# Shaping a nanobody against an AcrR family regulator

The nanobody covers a mostly helical surface, with an adjoining loop, on an AcrR family DNA-binding transcriptional regulator from Paenibacillaceae.

Target sequence: MTQKAKWKRKLILQGAASVFIRKGYNATTMQDIVEECGISRGGLYLYFDSTETIFYTLLMENSQSMELDFMHMMAESQSFREIMECFFDEQQAELFHAEQSMMTATYEFFLAHKSEQDKRFLQEQYDRSVTSLLRVLEYGVARNEVRFHDPEQIVRHIILSIEGIRIYTVSVGVSHNMIEGQIEMLKSLVMGFEHRFGMRGDSEC

Starting nanobody: QLQLVESGGGLVQAGGSMRLSCAASRNIRLPYMGWHRQAPGKQRELVAKIIDDETNYADSVKGRFTISRDNTKNTVYLQMNSLKVEDTAVYYCAASGENYRLNYWGQGTQVTVSS

A model of the two together, with the target as the first chain:
């Protein structure tokens, strides 16, 4: 793929994400994406044949981006605390600004796509998230920064809890105080309450 | 937490020039940065965007507007030349992080082009 083609693909993915955020998954059309990107219809179809394919691609790139971010922070020898604070800060920011995020579109996509192939794809994204976060916990243990009885169960609990907060946020709405309280409870599973009171890390994400 | 702060708007005569700036309050990677505008009674529309090193422009501003950025400051600029009355609008800075999950918007800056 040429440098120009790589750039065009990125333009399309960014533009499509913006439309999905604004209109949701079900209401988004290929024409909406054409207009958002300022490209020709033929130019869009050269890269993607449907909004479904584009959405699959966005989900895959999101999982890959999270994995790469964790790998980079660990390679830079950032502390376990800094990495986890970054993770939770990103989750909280997304929850605070749910209407400017992919959350609604993502749940519309999940509910619209229930084939065995779709279930396998979604399971793979979940498993990738578990594996990525588990590597961070294991990194913290290997550095003697933390100890865990059952790190896999902690990771699974954190991920499922965040999903629960997300679906409640998009359906009913949740106060910022409630979001903060829930995020603090999850942080305590990996860092303890004393590590949270009176401090917020100023790490780069 | 992340905030986009626009500056540089104001009143200018048709044919004149103006430069808008938008700075991110945190030093994080923002592969997409851009400008949108909204004229009174109209929908917000794309003006220009920059993704990595490449730019894209609305047809109505091609050749007159230039988008650029300073990655060391997480700042995007819009140089507007040969301004027309039709360019009068509130201009909004926009950015997205690396994972496309969240869009950030500034509060907007007024640009008024008088004849």
């Amino acid at each position: 793929m040429t440098q120009k083609a790589k750039w065009k693909r990125k333009l399309i993915l960014q533009g499509a994400a913006s439309v999905f955020i604004r209109k949701g998954y079900n209401a988004t059309t290929m024409q909406d994406i054409v207009e958002e990107c300022g490209i020709s219809r033929g130019g869009l179809y050269l890269y993607f044949d449907s909004t479904e394919t584009i959405f699959y691609t966005l989900l895959m790139e999101n999982s890959q981006s999270m994995e790469l971010d964790f790998m980079h922070m660990m390679a830079e020898s950032q502390s376990f605390r800094e990495i986890m604070e970054c993770f939770f800060d990103e989750q909280q920011a997304e929850l605070f600004h749910a209407e400017q995020s992919m959350m609604t579109a993502t749940y519309e996509f999940f509910l619209a796509h229930k084939s065995e192939q779709d279930k396998r794809f979604l399971q793979e994204q979940y498993d990738r998230s578990v594996t990525s976060l588990l590597r961070v916990l294991e990194y913290g243990v290997a550095r003697n920064e933390v100890r865990f009885h059952d790190p896999e169960q902690i990771v699974r609990h954190i991920i499922l809890s965040i999903e629960g907060i997300r679906i409640y946020t998009v359906s009913v709405g949740v106060s910022h105080n409630m979001i903060e309280g829930q995020i603090e409870m999850l942080k305590s599973l990996v860092m303890g309450f004393e590590h949270r009171f009176g401090m917020r890390g100023d790490s780069e994400c | 937490q992340l905030q986009l702060v626009e500056s540089g708007g104001g009143l200018v005569q048709a044919g004149g020039s103006m430069r808008l700036s938008c700075a991110a309050s945190r030093n994080i990677r923002l592969p997409y940065m851009g400008w949108h505008r909204q004229a009174p009674g109209k929908q917000r529309e794309l003006v220009a965007k920059i993704i990595d090193d490449e730019t894209n422009y609305a047809d109505s501003v091609k050749g007159r507007f230039t988008i650029s950025r300073d990655n060391t400051k997480n700042t995007v600029y819009l140089q507007m030349n040969s301004l027309k009355v039709e360019d009068t609008a509130v201009y909004y800075c926009a950015a997205s992080g690396e994972n496309y999950r969240l869009n950030y918007w500034g509060q907007g800056t007024q640009v008024t082009v008088s004849s």

All structures and outcomes here are computed predictions, with no experimental confirmation. Residues are numbered sequentially along each chain, not by an antibody scheme. Each trial mutates the current lead, the best binder so far, and is compared with it.

## Trial 1

Problem: Binder I51 in CDR2 touches target K10 and L11 and makes a backbone hydrogen bond to W7, while N99 in CDR3 rests against target N62. What does I51→L/N99→D do?

Solution: Computed binding goes down sharply, and the starting design remains the current lead. No reliable pose emerges, and neither mutation can be blamed separately.

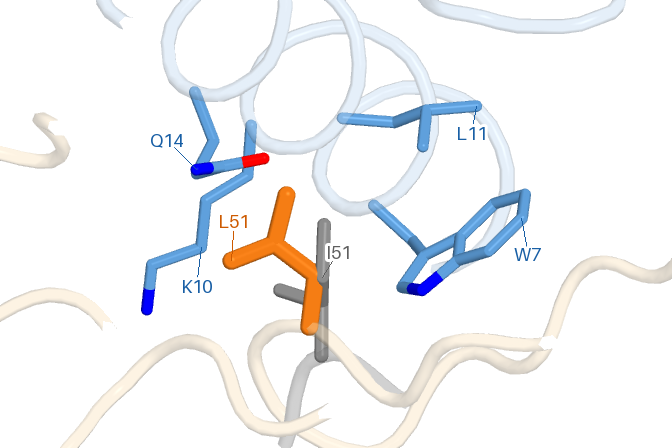
I51→L overlaid on the earlier pose, with the old side chain gray, the new one orange, and target W7, K10, L11 and Q14 blue. Throughout, dashed lines are the polar contacts of just the one model drawn; the text follows the consensus of the predictions, so the two can differ.

## Trial 2

Problem: Y32 in CDR1 lies against target Q14. How does Y32→M fare?

Solution: It is predicted to bind far better and becomes the current lead. M32 still touches target Q14, while binder N99 gains hydrogen bonds to target N62 and S65. Flexible methionine may let the neighboring loops settle more favorably.

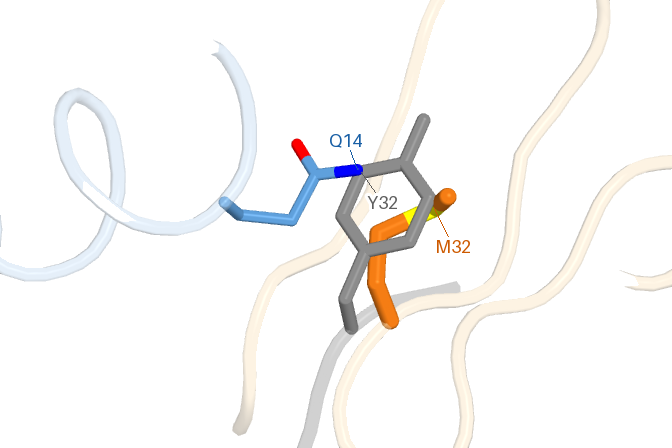
Y32→M beside target Q14.

## Trial 3

Problem: N56 in CDR2 touches target W7 and L11 and hydrogen-bonds to the backbone of C37. What follows from N56→L?

Solution: Predicted binding is greatly reduced, so asparagine stays. Leucine keeps both nonpolar contacts, but its side chain cannot form the hydrogen bond, a likely source of the loss.

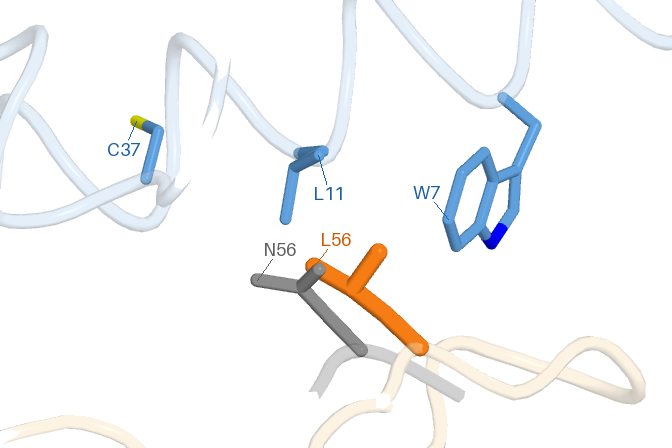
N56→L with target W7, L11 and C37.

## Trial 4

Problem: What if N56→F puts an aromatic ring in place of that same asparagine, beside target W7, L11 and C37?

Solution: The variant underperforms badly in silico and is dropped. Its pose is uncertain, but both replacements suggest that this site prefers a small polar side chain.

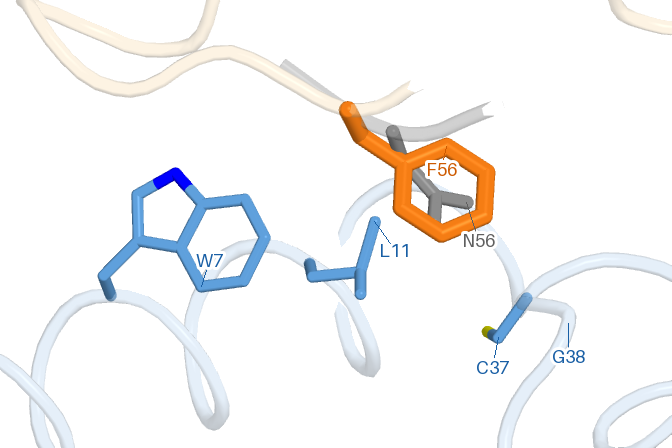
N56→F near target W7, L11, C37 and G38.

## Trial 5

Problem: E98 in CDR3 hydrogen-bonds to target S65 and sits near the similarly charged D69. What is the effect of E98→N?

Solution: Predicted binding is essentially unchanged, and the current lead stands. N98 bonds to the backbone of target E90, while binder N99 loses its hydrogen bonds to target N62 and S65. Gains and losses may cancel.

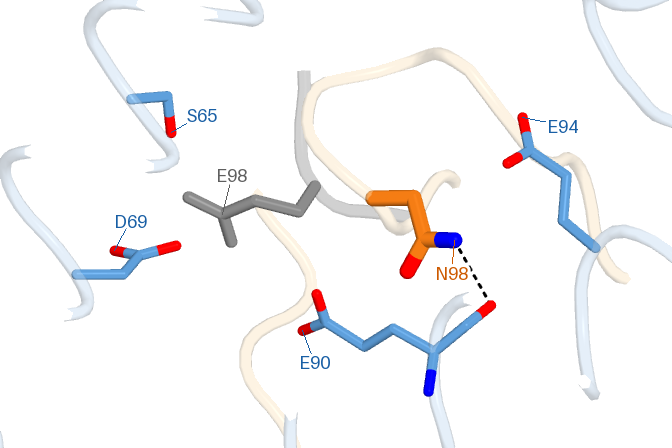
E98→N among target S65, D69, E90 and E94.

## Trial 6

Problem: Y100 in CDR3 leans on target L13 and Q14. How does Y100→T compare?

Solution: It is predicted to bind far worse and is discarded. Threonine hydrogen-bonds to target N62 but gives up the ring's contacts, probably because it is too short to cover that helix face.

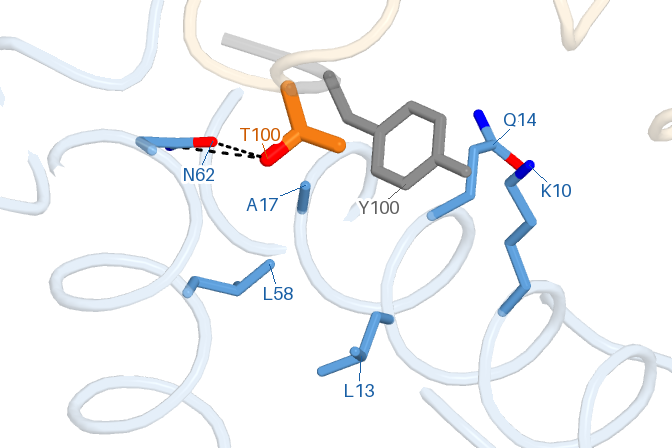
Y100→T with target L13, Q14 and N62 among the residues shown.

## Trial 7

Problem: K49 in CDR2 donates a hydrogen bond to target Q14. What happens with K49→H?

Solution: The predicted effect is strongly negative, so lysine remains. Histidine may lack the reach for that bond, though there is no dependable pose to check.

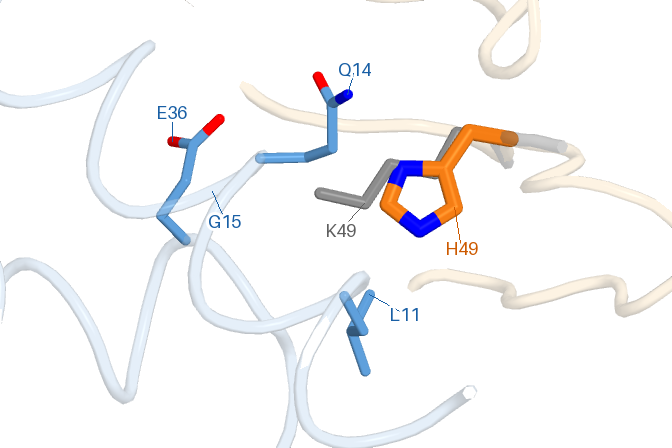
K49→H near target L11, Q14, G15 and E36.

## Trial 8

Problem: L102 in CDR3 nestles against target loop residues H97, Q100 and S101. What does L102→Y change?

Solution: Computed binding stays about level, and the mutation is not kept. Tyrosine touches target E94 and S101 and bonds to the E94 backbone, suggesting that another large side chain can find comparable contacts.

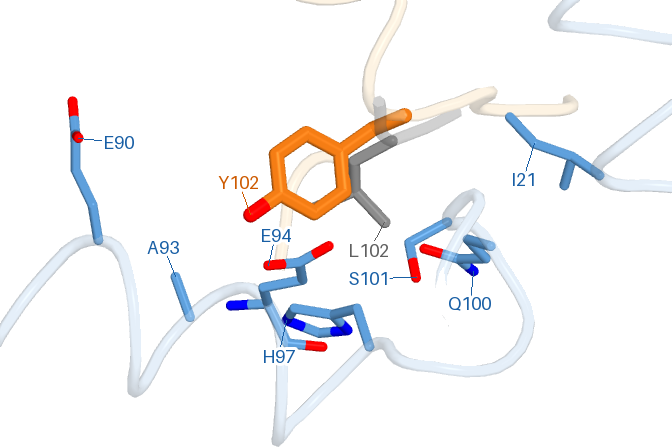
L102→Y with nearby target residues, including E94, H97, Q100 and S101.

## Trial 9

Problem: N27 in CDR1 has no consistent contact with the target. Does N27→K matter?

Solution: Predicted binding is about the same, leaving the current lead in place. Lysine finds no lasting partner either, which probably explains the indifference.

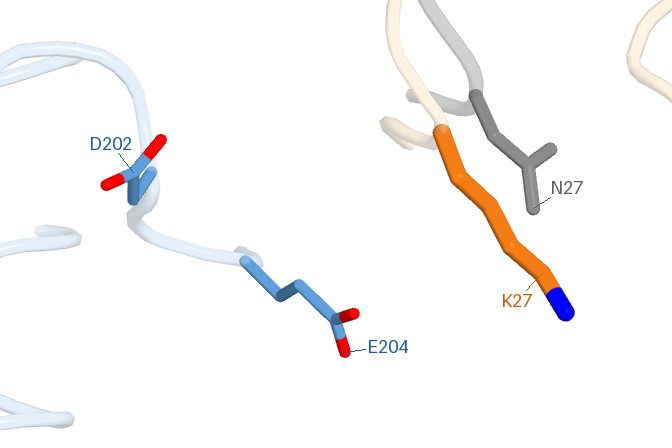
N27→K with target D202 and E204.

## Trial 10

Problem: S96 in CDR3 hydrogen-bonds to target Q14. Where does S96→G take the design?

Solution: Computed binding goes down steeply, and serine is retained. The variant cannot be placed with confidence. Losing the hydroxyl, loosening the loop, or both could be responsible.

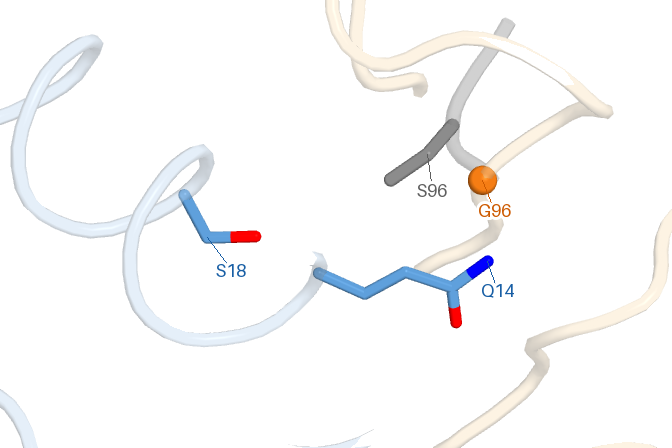
S96→G beside target Q14 and S18.

## Trial 11

Problem: Binder L102 still meets target H97, Q100 and S101. What about L102→G?

Solution: This variant underperforms by a wide margin in silico and is set aside. No trustworthy pose results. Since tyrosine is tolerated here, the position seems to need bulk against the target.

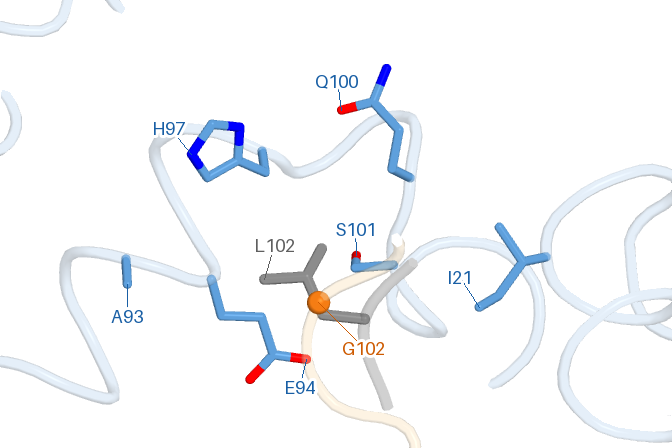
L102→G overlaid on the earlier pose, near target H97, Q100 and S101.

## Trial 12

Problem: R101 in CDR3 forms a salt bridge with target E94, touches and hydrogen-bonds to N62, and pairs backbones with M102. How does R101→N perform?

Solution: Predicted binding is roughly unchanged, so arginine stays. Asparagine preserves the hydrogen bonds to target N62 and M102, which suggests that the salt bridge is dispensable.

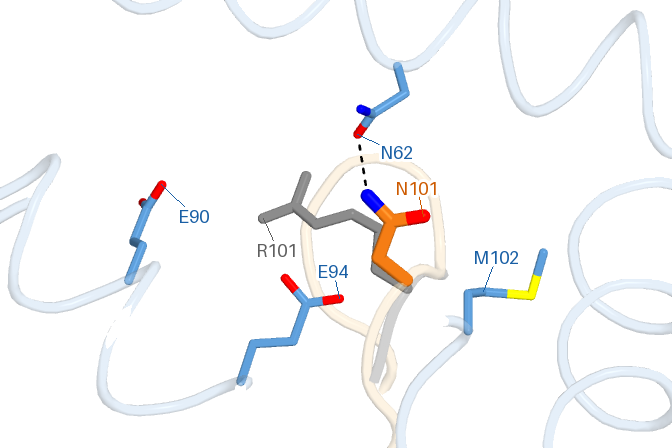
R101→N among target N62, E90, E94 and M102.

## Trial 13

Problem: E54 in CDR2 contacts target W7, and binder Y100 contacts target L13 and Q14. What comes of E54→G/Y100→F?

Solution: The pair outperforms the current lead in silico, and both mutations carry forward. G54 only grazes target W7, while F100 keeps the ring's contacts and adds target K10. The tyrosine hydroxyl appears unnecessary, but the gain cannot be assigned to either mutation alone.

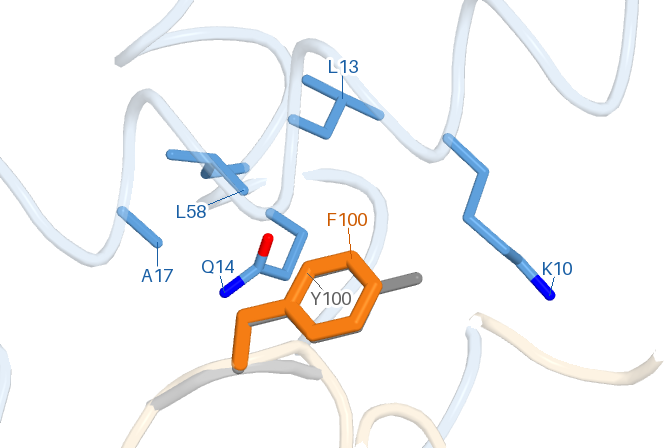
Y100→F with target K10, L13, Q14, A17 and L58.

## Trial 14

Problem: Binder R101 now touches target N62, keeps its links to E94 and M102, and lies near the positive R166. What does R101→I bring?

Solution: Predicted binding is much reduced, and the current lead holds. Isoleucine touches target N62 and M102 and keeps the backbone bond, but the salt bridge goes, as do hydrogen bonds from binder N56 and S96. Because asparagine is tolerated, lost polarity or awkward branching is a likelier cause than lost charge.

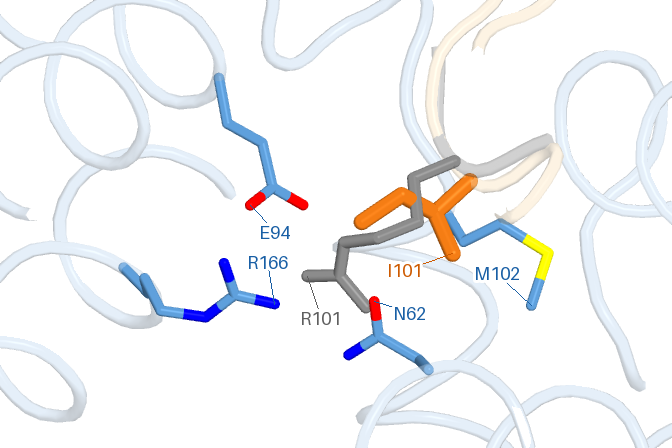
R101→I near target N62, E94, M102 and R166.

## Trial 15

Problem: Binder G54 makes only glancing contact with target W7. What is the result of G54→Y?

Solution: The predicted effect is negative, so glycine remains. Tyrosine lies against target W7 and L11, but binder I51 loses its backbone hydrogen bond to target W7. The ring may nudge CDR2 out of position.

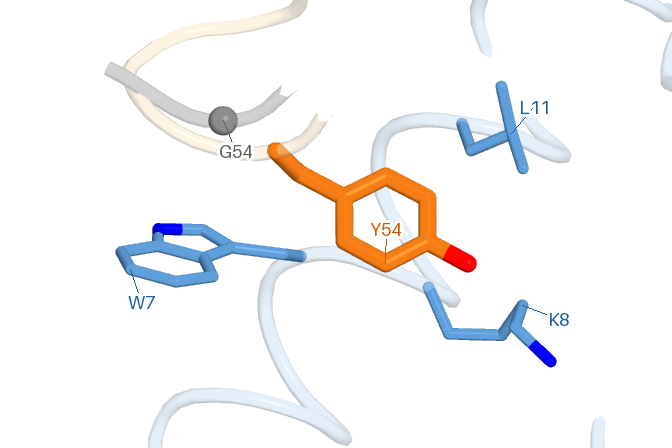
G54→Y beside target W7, K8 and L11.

## Trial 16

Problem: N103 in CDR3 touches target I21 and pairs backbones with Q100. How does the design respond to N103→I?

Solution: Computed binding goes up, making this the current lead. Isoleucine keeps those contacts and adds target S18, and its nonpolar surface plausibly suits target I21. Elsewhere, binder E98 gains a salt bridge to target K10, while binder N56 and S96 lose their hydrogen bonds, so those bonds alone may not explain the earlier losses.

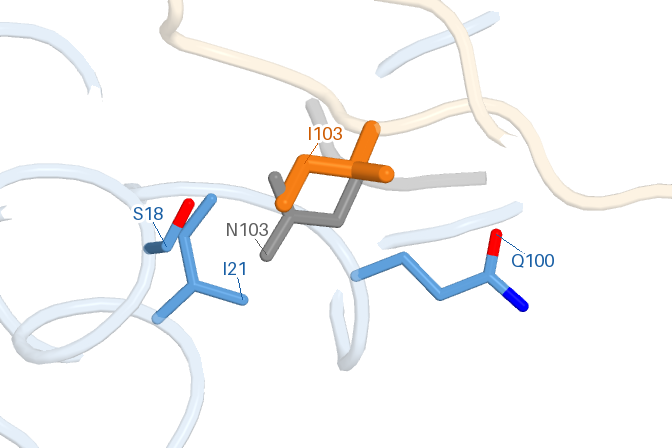
N103→I with target S18, I21 and Q100.

## What does this target want from a binder?

The best design carries Y32→M/E54→G/Y100→F/N103→I. It is predicted to bind far better than the start, with a confidently modelled interface.

Final nanobody: QLQLVESGGGLVQAGGSMRLSCAASRNIRLPMMGWHRQAPGKQRELVAKIIDDGTNYADSVKGRFTISRDNTKNTVYLQMNSLKVEDTAVYYCAASGENFRLIYWGQGTQVTVSS

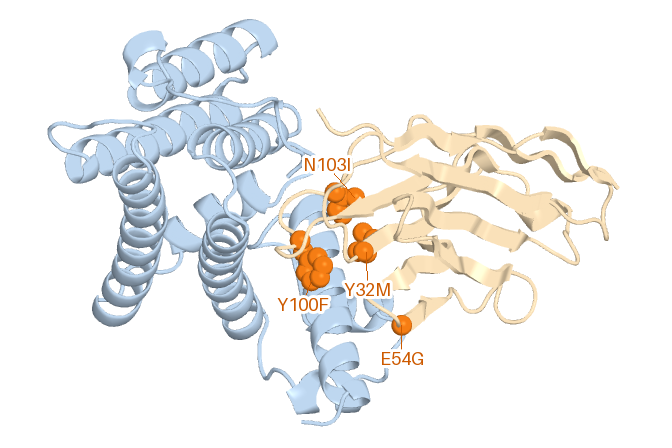
The final complex, with the target pale blue, the binder pale orange, and side chains that differ from the start as orange spheres.

Along the target helix from W7 to I21, the predictions favor nonpolar packing from binder M32, I51 and I103, with an aromatic ring at 100. Polar contacts frame this patch: binder K49 bonds to target Q14, and binder D52 and E98 pair with target K10.

At the target's Q100 to M102 stretch, they favor backbone pairing through binder positions 101 and 103, a polar side chain at 101, and a bulky one at 102.

In the binder, they argue against glycine at 96 or 102, threonine at 100, histidine at 49, tyrosine at 54, and hydrophobic replacements at 56 or 101. Added nonpolar contact is favored only where the surrounding loop seems able to accommodate it.